# Interface edits in a nanobody against an HU domain-containing protein

The target was an HU domain-containing protein, with the sequence: MSDKKDLSIYIEAIKARFAMTDDENKATHKLSTKEVADAINELNPSCAASAQDVYDAMFEAGFVFRAPRGTSGLRFKWLLIEK

The starting nanobody, numbered sequentially along its chain, was: QVQLQESGGGLVQAGGSLRLSCAASERISNLFGMGWFRQGPGKEREFAAAIQIEEGFTYYADSVKGRFTISRDNDKNTVYLQMNSLKPDDTAVYYCAAQSPERVRYLTKLEDYDYWGQGTQVTVSS

Co-folded model of the target and the binder:
């Protein structure tokens, strides 16, 4: 069961500015899920998107969430290429 | 290989509370997600609760939402399930599970978990 919020409008806005990538070397931006949520809520303060809602929406849209290999202390980031 | 050890199960009266613990053999900060699944008598194993370790966001099955709380303590390499307002239908073996960081996956899907504990019995009597 999911209490997922529909963030499709905001995901389309992100896609207008950013392409997705699975290559850390091509990414121009590496954002945490909180940073994406903050950007959505800055765009529309009444949205109140949670990190859980953003994770689900970004993952369903095909964005790639990665942590650095070979280091301690994982820091998962969404890999984005600014258009 | 991550090993998971559950504890805290037992017998409790309806309306009571229990806290389950799941200790991991390595730092949980090296895992993507951890969760609890449960299997009641004659039923299939089902999702109960999960937490994304780094960012701390959580998921709950509708049947436990508002009553169960998942949390983690990175310093102790442990994830907890606080179970309040227990009902006889909560009777099950509760399994701790974990996801490796190599593949980002759904936190609510049983098939997306790489490591499993042996389970701990929770019995809620009326």
């Amino acid at each position: 069961m999911s209490d997922k919020k529909d963030l499709s409008i905001y995901i389309e806005a992100i896609k207008a500015r950013f392409a997705m990538t699975d290559d850390e070397n091509k990414a121009t931006h590496k954002l945490s899920t909180k940073e994406v949520a903050d950007a959505i809520n800055e765009l529309n303060p009444s949205c109140a998107a949670s990190a859980q809602d953003v994770y689900d929406a970004m993952f369903e849209a095909g964005f790639v969430f990665r942590a650095p290999r070979g280091t301690s202390g994982l820091r998962f980031k969404w890999l984005l290429i600014e258009k | 290989q991550v090993q998971l050890q559950e504890s805290g199960g037992g017998l409790v009266q309806a309306g009571g509370s229990l806290r389950l613990s799941c200790a991991a053999s390595e730092r949980i900060s090296n895992l993507f997600g951890m969760g609890w699944f449960r299997q009641g008598p004659g039923k299939e194993r089902e999702f109960a609760a999960a937490i994304q370790i780094e960012e701390g966001f959580t998921y709950y099955a509708d049947s436990v939402k508002g009553r169960f709380t998942i949390s983690r303590d990175n310093d102790k390499n442990t994830v907890y399930l606080q179970m309040n307002s227990l009902k006889p239908d909560d009777t099950a073996v509760y399994y701790c599970a974990a996801q490796s960081p190599e593949r980002v996956r759904y936190l609510t899907k049983l098939e997306d978990y790489d490591y499993w504990g042996q389970g701990t019995q929770v019995t809620v009597s009326s």

All structures and effects on binding were a prediction model's presumably reasonable estimates, and none was measured.

## CDR1, CDR2 and the target's aromatic residues

The first round combined Leu31→Ile, Glu54→Ile and Phe57→Tyr in the binder. Leu31 had grazed target Leu74, Glu54 had lain against target Arg75 and Phe76 and hydrogen-bonded to the latter's backbone, and Phe57 had covered target Ala51, Gln52 and Tyr55. The variant ranked far lower than the parent sequence, meaning the best design so far, and was discarded. It could not be placed reliably on the target, so the cause remained open.

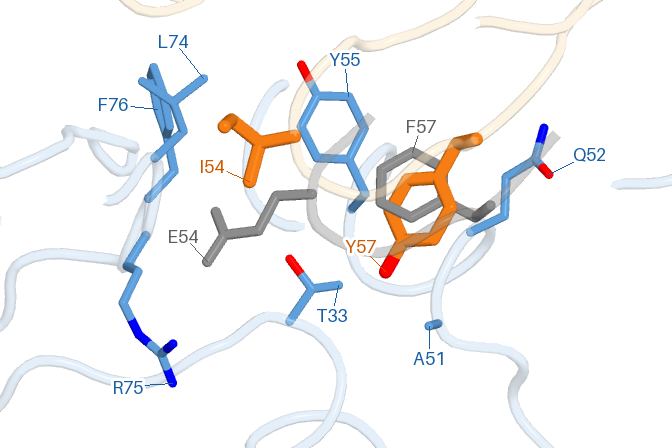
Phe57→Tyr and Glu54→Ile are shown near target Gln52, Tyr55, Arg75 and Phe76, with old side chains gray, new ones orange and target residues blue. Throughout, dashed lines are the polar contacts of just the one model drawn; only those that persist from model to model count as bonds in the text.

Round 2 paired Ser29→Phe with Tyr106→Arg. Ser29, in CDR1, had only brushed target Leu74, while Tyr106, in CDR3, had rested on target Phe59. The pair was inferior by the score and was dropped. No dependable complex emerged to show which edit was responsible.

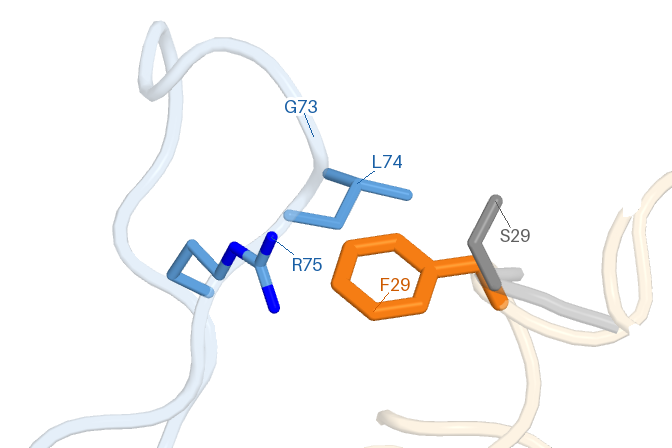
Ser29→Phe is shown beside target Gly73, Leu74 and Arg75.

Round 3 introduced Phe32→Tyr in CDR1 and Glu54→Tyr in CDR2. Phe32 had sat among target Tyr55, Phe65 and Phe76, and Glu54 against target Arg75 and Phe76. The calculation favored this variant, which became the parent sequence. Tyr32 hydrogen-bonded to target Tyr55 and still touched both phenylalanines. Tyr54 gave up the backbone hydrogen bond but spread across target Phe65, Leu74, Arg75 and Phe76. Binder Glu55 and Val104 also gained contacts, with target Phe65 and Val64 respectively. The new hydrogen bond and the broader cover of a largely nonpolar patch may both have helped.

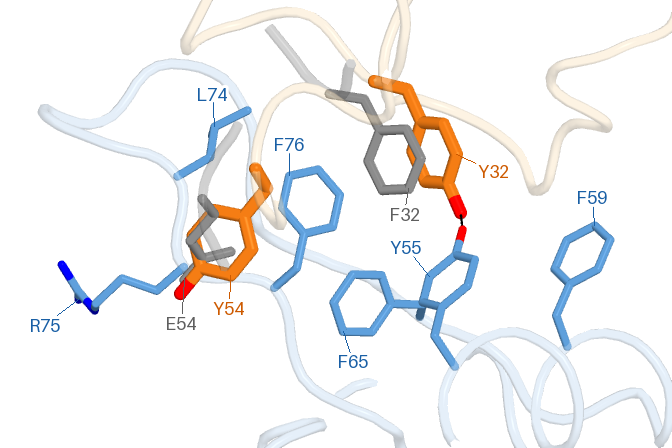
Glu54→Tyr and Phe32→Tyr are shown among target Tyr55, Phe65, Leu74, Arg75 and Phe76.

## CDR2 and CDR3 along the target helix

In round 4, Phe57→Tyr accompanied Pro101→Gln and Arg103→Tyr. Phe57 had lain on the target helix at Ala51, Gln52 and Tyr55, Pro101 had met target Leu74, and Arg103 had scarcely reached target Arg66. The set was strongly disfavored, and the parent sequence stood. Without a trustworthy pose, the contacts offered no explanation.

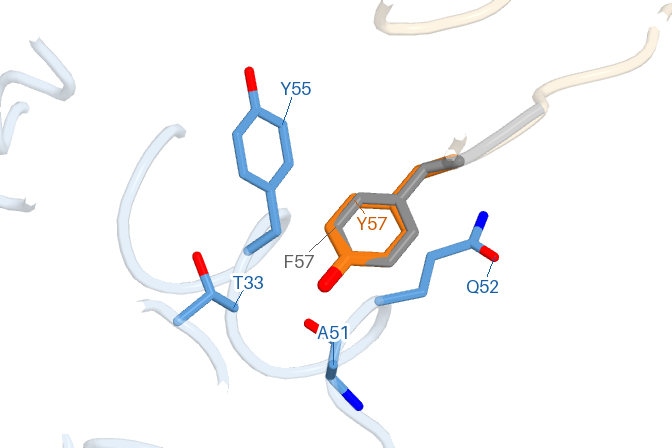
Phe57→Tyr is shown with target Thr33, Ala51, Gln52 and Tyr55.

Round 5 joined Gln52→Leu to Tyr106→Arg. The binder's Gln52 had leaned on target Tyr55, and its Tyr106 on target Phe59. Ranking far higher, this variant became the parent sequence. Both new residues kept the same partners. Leucine plausibly suited the aromatic ring better than a polar amide, which is costly to remove from water, while arginine could lay its long side chain against the phenylalanine. Neither edit was isolated, and Arg106 had also been part of the lower-ranked variant in round 2.

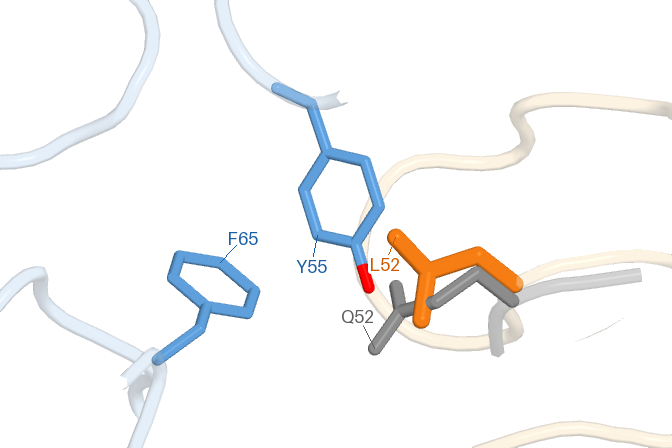
The binder's Gln52→Leu is shown next to target Tyr55 and Phe65.

## The aromatic patch and its borders

Round 6 tested Tyr32→Trp with Glu102→Gly. Tyr32 had hydrogen-bonded to target Tyr55 and touched target Phe65 and Phe76, whereas Glu102 had skimmed target Arg66 and Arg69. The result was far inferior by the score and was not kept. Trp32 retained the phenylalanine contacts without the hydrogen bond, Gly102 grazed only target Arg66, and binder Pro101 lost target Leu74. The missing bond, or a CDR3 loosened by glycine, could have accounted for the decline.

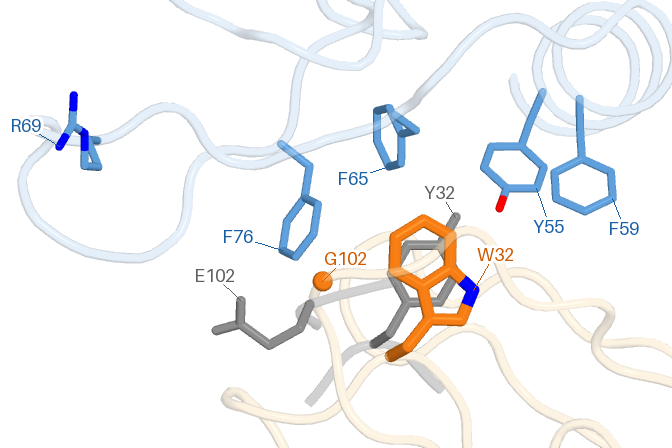
Tyr32→Trp and Glu102→Gly are shown with target Tyr55, Phe65, Arg69 and Phe76.

Tyr54→Asp, Phe57→Asp and Arg105→Leu made up round 7. Tyr54 had spanned target Phe65 and the loop from Leu74 to Phe76, Phe57 had covered the target helix, and Arg105 had lightly touched target Phe59. The calculation strongly disfavored the combination. No reliable pose was found, although exchanging two rings for short, charged side chains probably removed much of the packing surface.

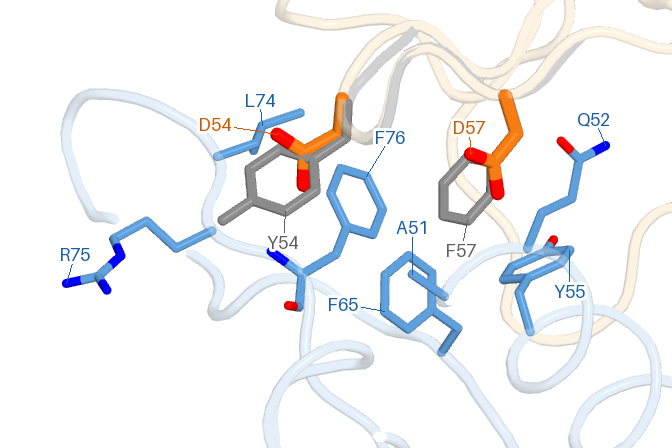
Tyr54→Asp and Phe57→Asp are overlaid on the earlier design's pose, near target Gln52, Tyr55, Phe65 and Phe76.

Round 8 altered the same two rings, one on the target loop and one on the helix, through Tyr54→Arg and Phe57→Tyr. This variant ranked far below the parent sequence, and its placement was uncertain. Arg54 may have been repelled by target Arg75. Tyr57 had now appeared in three variants without a settled pose, which suggested, but did not prove, that its hydroxyl was poorly accommodated.

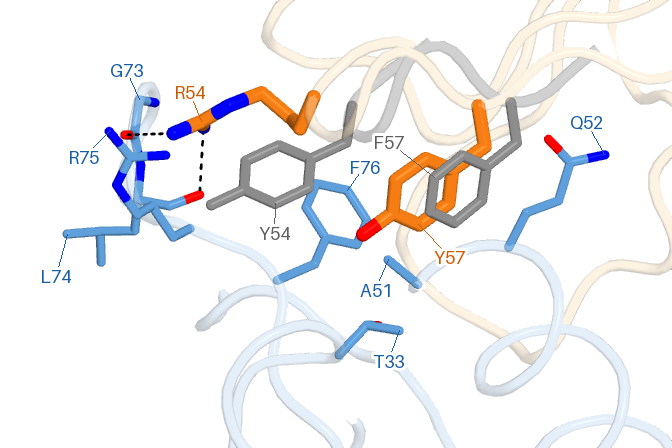
Tyr54→Arg and Phe57→Tyr are shown with target Ala51, Gln52, Arg75 and Phe76.

Round 9 brought together Leu52→Trp, Tyr59→Gln and Glu102→Gln. Leu52 had contacted target Tyr55, Tyr59 had both touched and hydrogen-bonded to target Asp56, and Glu102 had brushed target Arg66 and Arg69. By the score, the variant was far inferior. The complex was too uncertain to interpret, but crowding by tryptophan and removal of the Tyr59 ring were both possible causes.

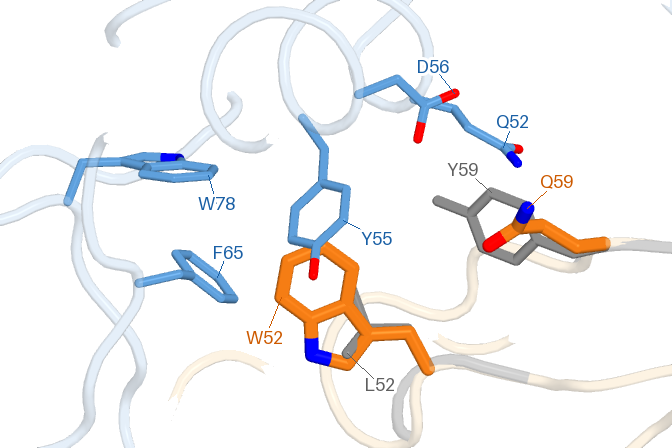
Leu52→Trp and Tyr59→Gln are overlaid on the earlier design's pose, beside target Gln52, Tyr55, Asp56 and Phe65.

In round 10, Leu52→Met and Tyr54→Ala changed the residues lying on target Tyr55 and on target Phe65 and the adjacent loop, respectively. The pair ranked far lower. Met52 reached target Tyr55, Phe65 and Phe76, but Ala54 kept only Phe76, and binder Glu55 lost its hydrogen bond to target Thr33 and its contact with target Phe65. Methionine's wider reach apparently did not compensate for the missing ring.

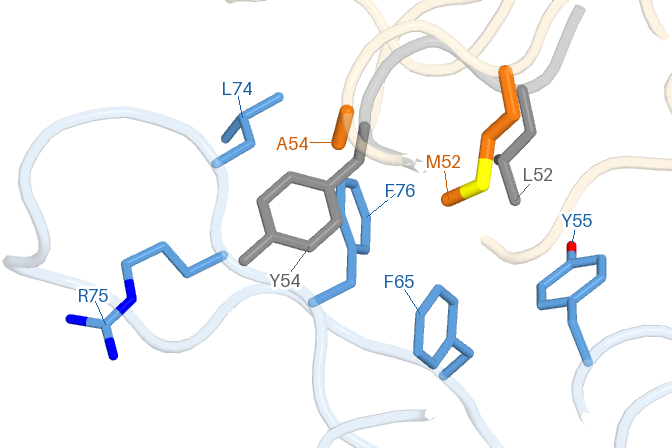
Tyr54→Ala and Leu52→Met are shown among target Tyr55, Phe65, Leu74, Arg75 and Phe76.

Round 11 applied Tyr54→Leu and Tyr59→Ile to the tyrosines that had engaged the target loop and target Asp56. The calculation disfavored the result by a wide margin and yielded no credible pose. Hydrophobicity alone seemed insufficient at one or both sites, since branched aliphatic side chains offer neither a flat face nor a hydroxyl.

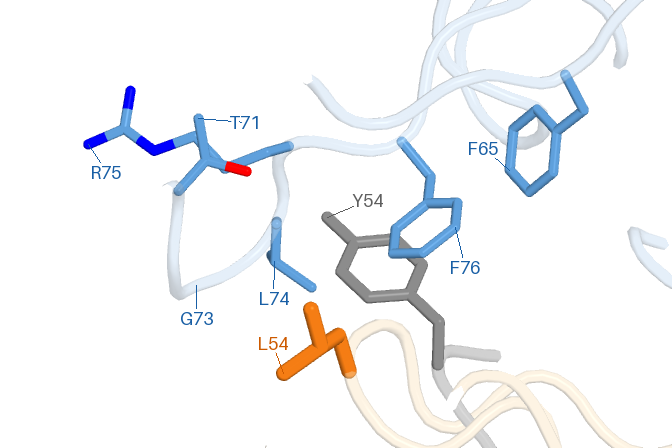
Tyr54→Leu is shown near target Phe65, Leu74, Arg75 and Phe76.

## Hydrogen bonds to target Thr33, Gln52 and Asp56

Round 12 combined Leu31→Pro with Glu55→His. Leu31 had made glancing contact with target Leu74, while Glu55 had hydrogen-bonded to target Thr33 and rested on target Phe65. The variant was far inferior by the score and could not be positioned with confidence. Proline may have distorted CDR1, or histidine may have failed to replace the glutamate's hydrogen bond.

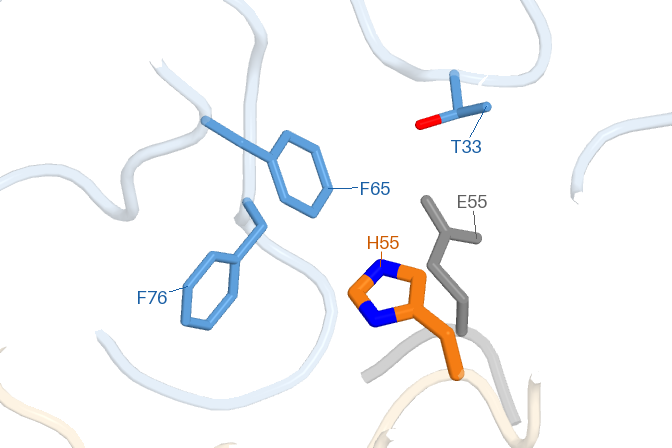
Glu55→His is shown with target Thr33, Phe65 and Phe76.

Ser29→Ala and Tyr59→Trp followed in round 13. Ser29 had grazed target Leu74, and Tyr59 had hydrogen-bonded to target Asp56. This design ranked lower, leaving the parent sequence in place. Ala29 behaved much like serine, but Trp59 left target Asp56 for target Gln52 and Tyr55, and binder Tyr54 lost target Phe65. The larger ring's new packing was probably a poor exchange for those interactions.

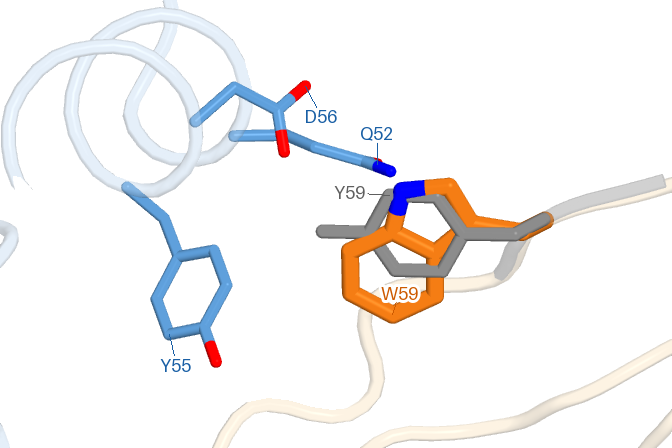
Tyr59→Trp is shown beside target Gln52, Tyr55 and Asp56.

Round 14 comprised Thr58→Gln, Tyr59→Gln and Pro101→Trp. The Thr58 backbone had hydrogen-bonded to target Gln52, Tyr59 had engaged target Asp56, and Pro101 had sat against target Leu74 and Phe76. The edits were heavily disfavored. No firm pose was available, though losing the tyrosine or replacing a compact proline with a bulky ring could each have been costly.

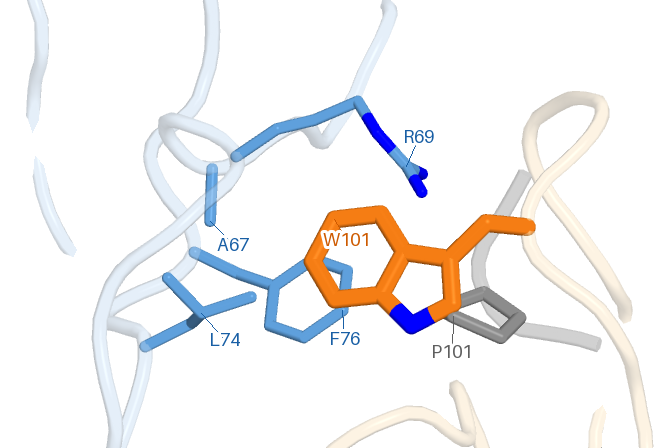
Pro101→Trp is shown near target Ala67, Arg69, Leu74 and Phe76.

## The loop around target Arg75

Round 15 paired Tyr54→Glu, a return to the starting residue, with Glu102→Arg. Tyr54 had covered target Phe65, Leu74, Arg75 and Phe76, and Glu102 had skimmed target Arg66 and Arg69. The variant was inferior to the parent sequence by the score. Glu54 formed a salt bridge with target Arg75 and still touched both phenylalanines, but neither it nor binder Pro101 packed against target Leu74. Arg102 only grazed the like-charged target Arg66. The salt bridge apparently did not offset the other changes.

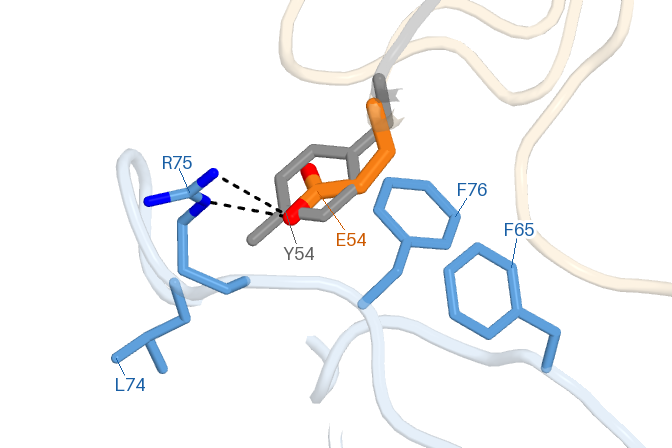
Tyr54→Glu is shown with target Phe65, Leu74, Arg75 and Phe76.

In round 16, Tyr32→Phe and Tyr54→Glu reverted the tyrosine that had hydrogen-bonded to target Tyr55 and the one that had covered the loop. The double reversion ranked far lower. Phe32 kept only target Phe65 and Phe76. Glu54 made a salt bridge to target Arg75 and a hydrogen bond to the Phe76 backbone but missed target Phe65 and Leu74. Elsewhere, binder Val104 gained target Phe65, while binder Glu55 lost its bond to target Thr33. As in round 3, the tyrosine pair seemed to offer more than the glutamate's polar contacts.

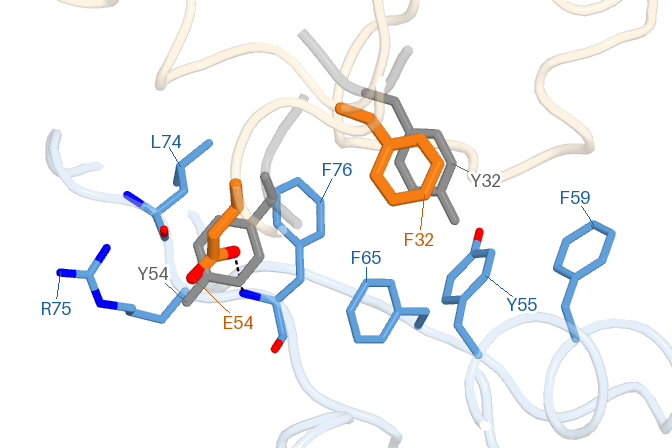
Tyr54→Glu and Tyr32→Phe are shown among target Tyr55, Phe65, Arg75 and Phe76.

Round 17 coupled Tyr54→Glu with Glu55→Ala. Both old residues had touched target Phe65, with Tyr54 also on the loop and Glu55 bonded to target Thr33. The calculation strongly disfavored the pair, and the parent sequence again stood. Glu54 met only target Phe76, and Ala55 had no lasting contact, suggesting that these neighbors had together steadied CDR2 against the target.

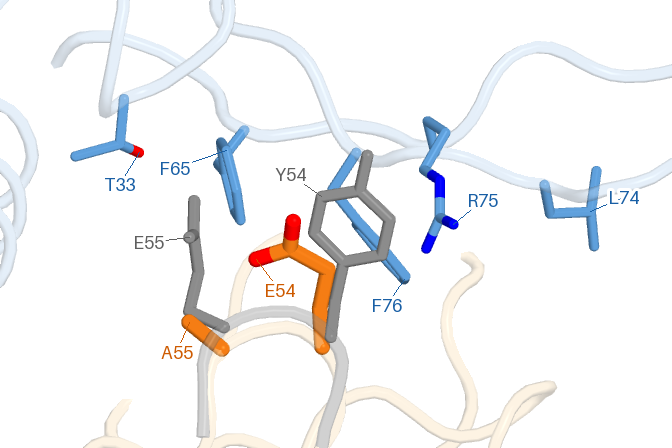
Tyr54→Glu and Glu55→Ala are shown with target Thr33, Phe65, Arg75 and Phe76.

## CDR3 near target Phe59 and Val64

Round 18 introduced Glu102→Asp, Val104→Pro and Asp112→Glu. Glu102 had brushed target Arg66 and Arg69, Val104 had lain on target Phe59 and Val64, and Asp112 had made no persistent target contact. The variant was superior by the score and became the parent sequence. Pro104 kept valine's partners, Asp102 grazed target Arg66, and Glu112 still had no steady partner, while binder Arg106 gained a salt bridge with target Glu60. Proline may have stiffened CDR3 in a shape that suited this bridge, although the three edits were not separated.

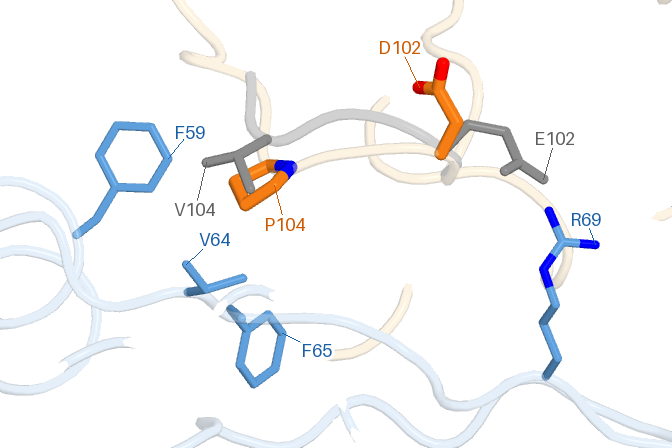
Val104→Pro and Glu102→Asp are shown near target Phe59, Val64, Phe65 and Arg69.

## The interface as a whole

The best design ranked far higher than the start and had a confidently predicted interface. It carried Phe32→Tyr, Gln52→Leu, Glu54→Tyr, Glu102→Asp, Val104→Pro, Tyr106→Arg and Asp112→Glu.

Its sequence was: QVQLQESGGGLVQAGGSLRLSCAASERISNLYGMGWFRQGPGKEREFAAAILIYEGFTYYADSVKGRFTISRDNDKNTVYLQMNSLKPDDTAVYYCAAQSPDRPRRLTKLEEYDYWGQGTQVTVSS

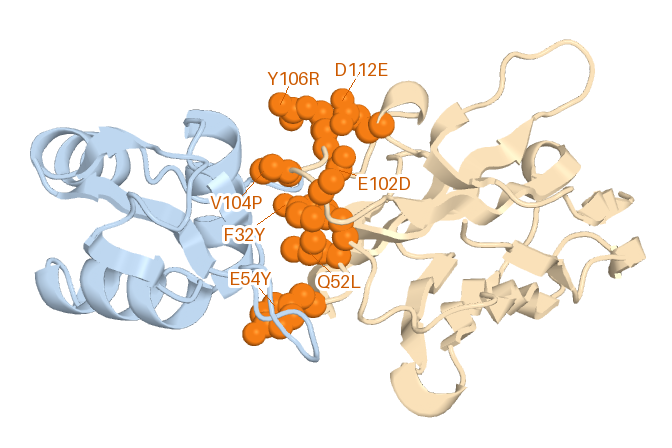
The whole final complex is shown with the target pale blue, the binder pale orange and the side chains that differ from the start as orange spheres.

The predictions favored a binder that covered the target's aromatic residues and added hydrogen bonds around them. At the center, they preferred tyrosine at binder position 32, bonding to target Tyr55, with leucine at 52 against the same ring and tyrosine at 54 across target Phe65, Arg75 and Phe76. They also favored retaining binder Glu55 for target Thr33, Phe57 for the helix and Tyr59 for target Asp56, alongside the Thr58 backbone bond to target Gln52. In CDR3, the preferred design placed compact prolines at 101 and 104 against nonpolar target residues, with Arg106 reaching both target Phe59 and Glu60.

Because edits always came in groups, each single-position preference remained an inference. The calculation disfavored variants with small, aliphatic or charged residues at binder position 54, even when a salt bridge formed. It likewise disfavored those with tryptophan at 32, 52, 59 or 101, and every variant that replaced the binder's Glu55, Phe57 or Tyr59.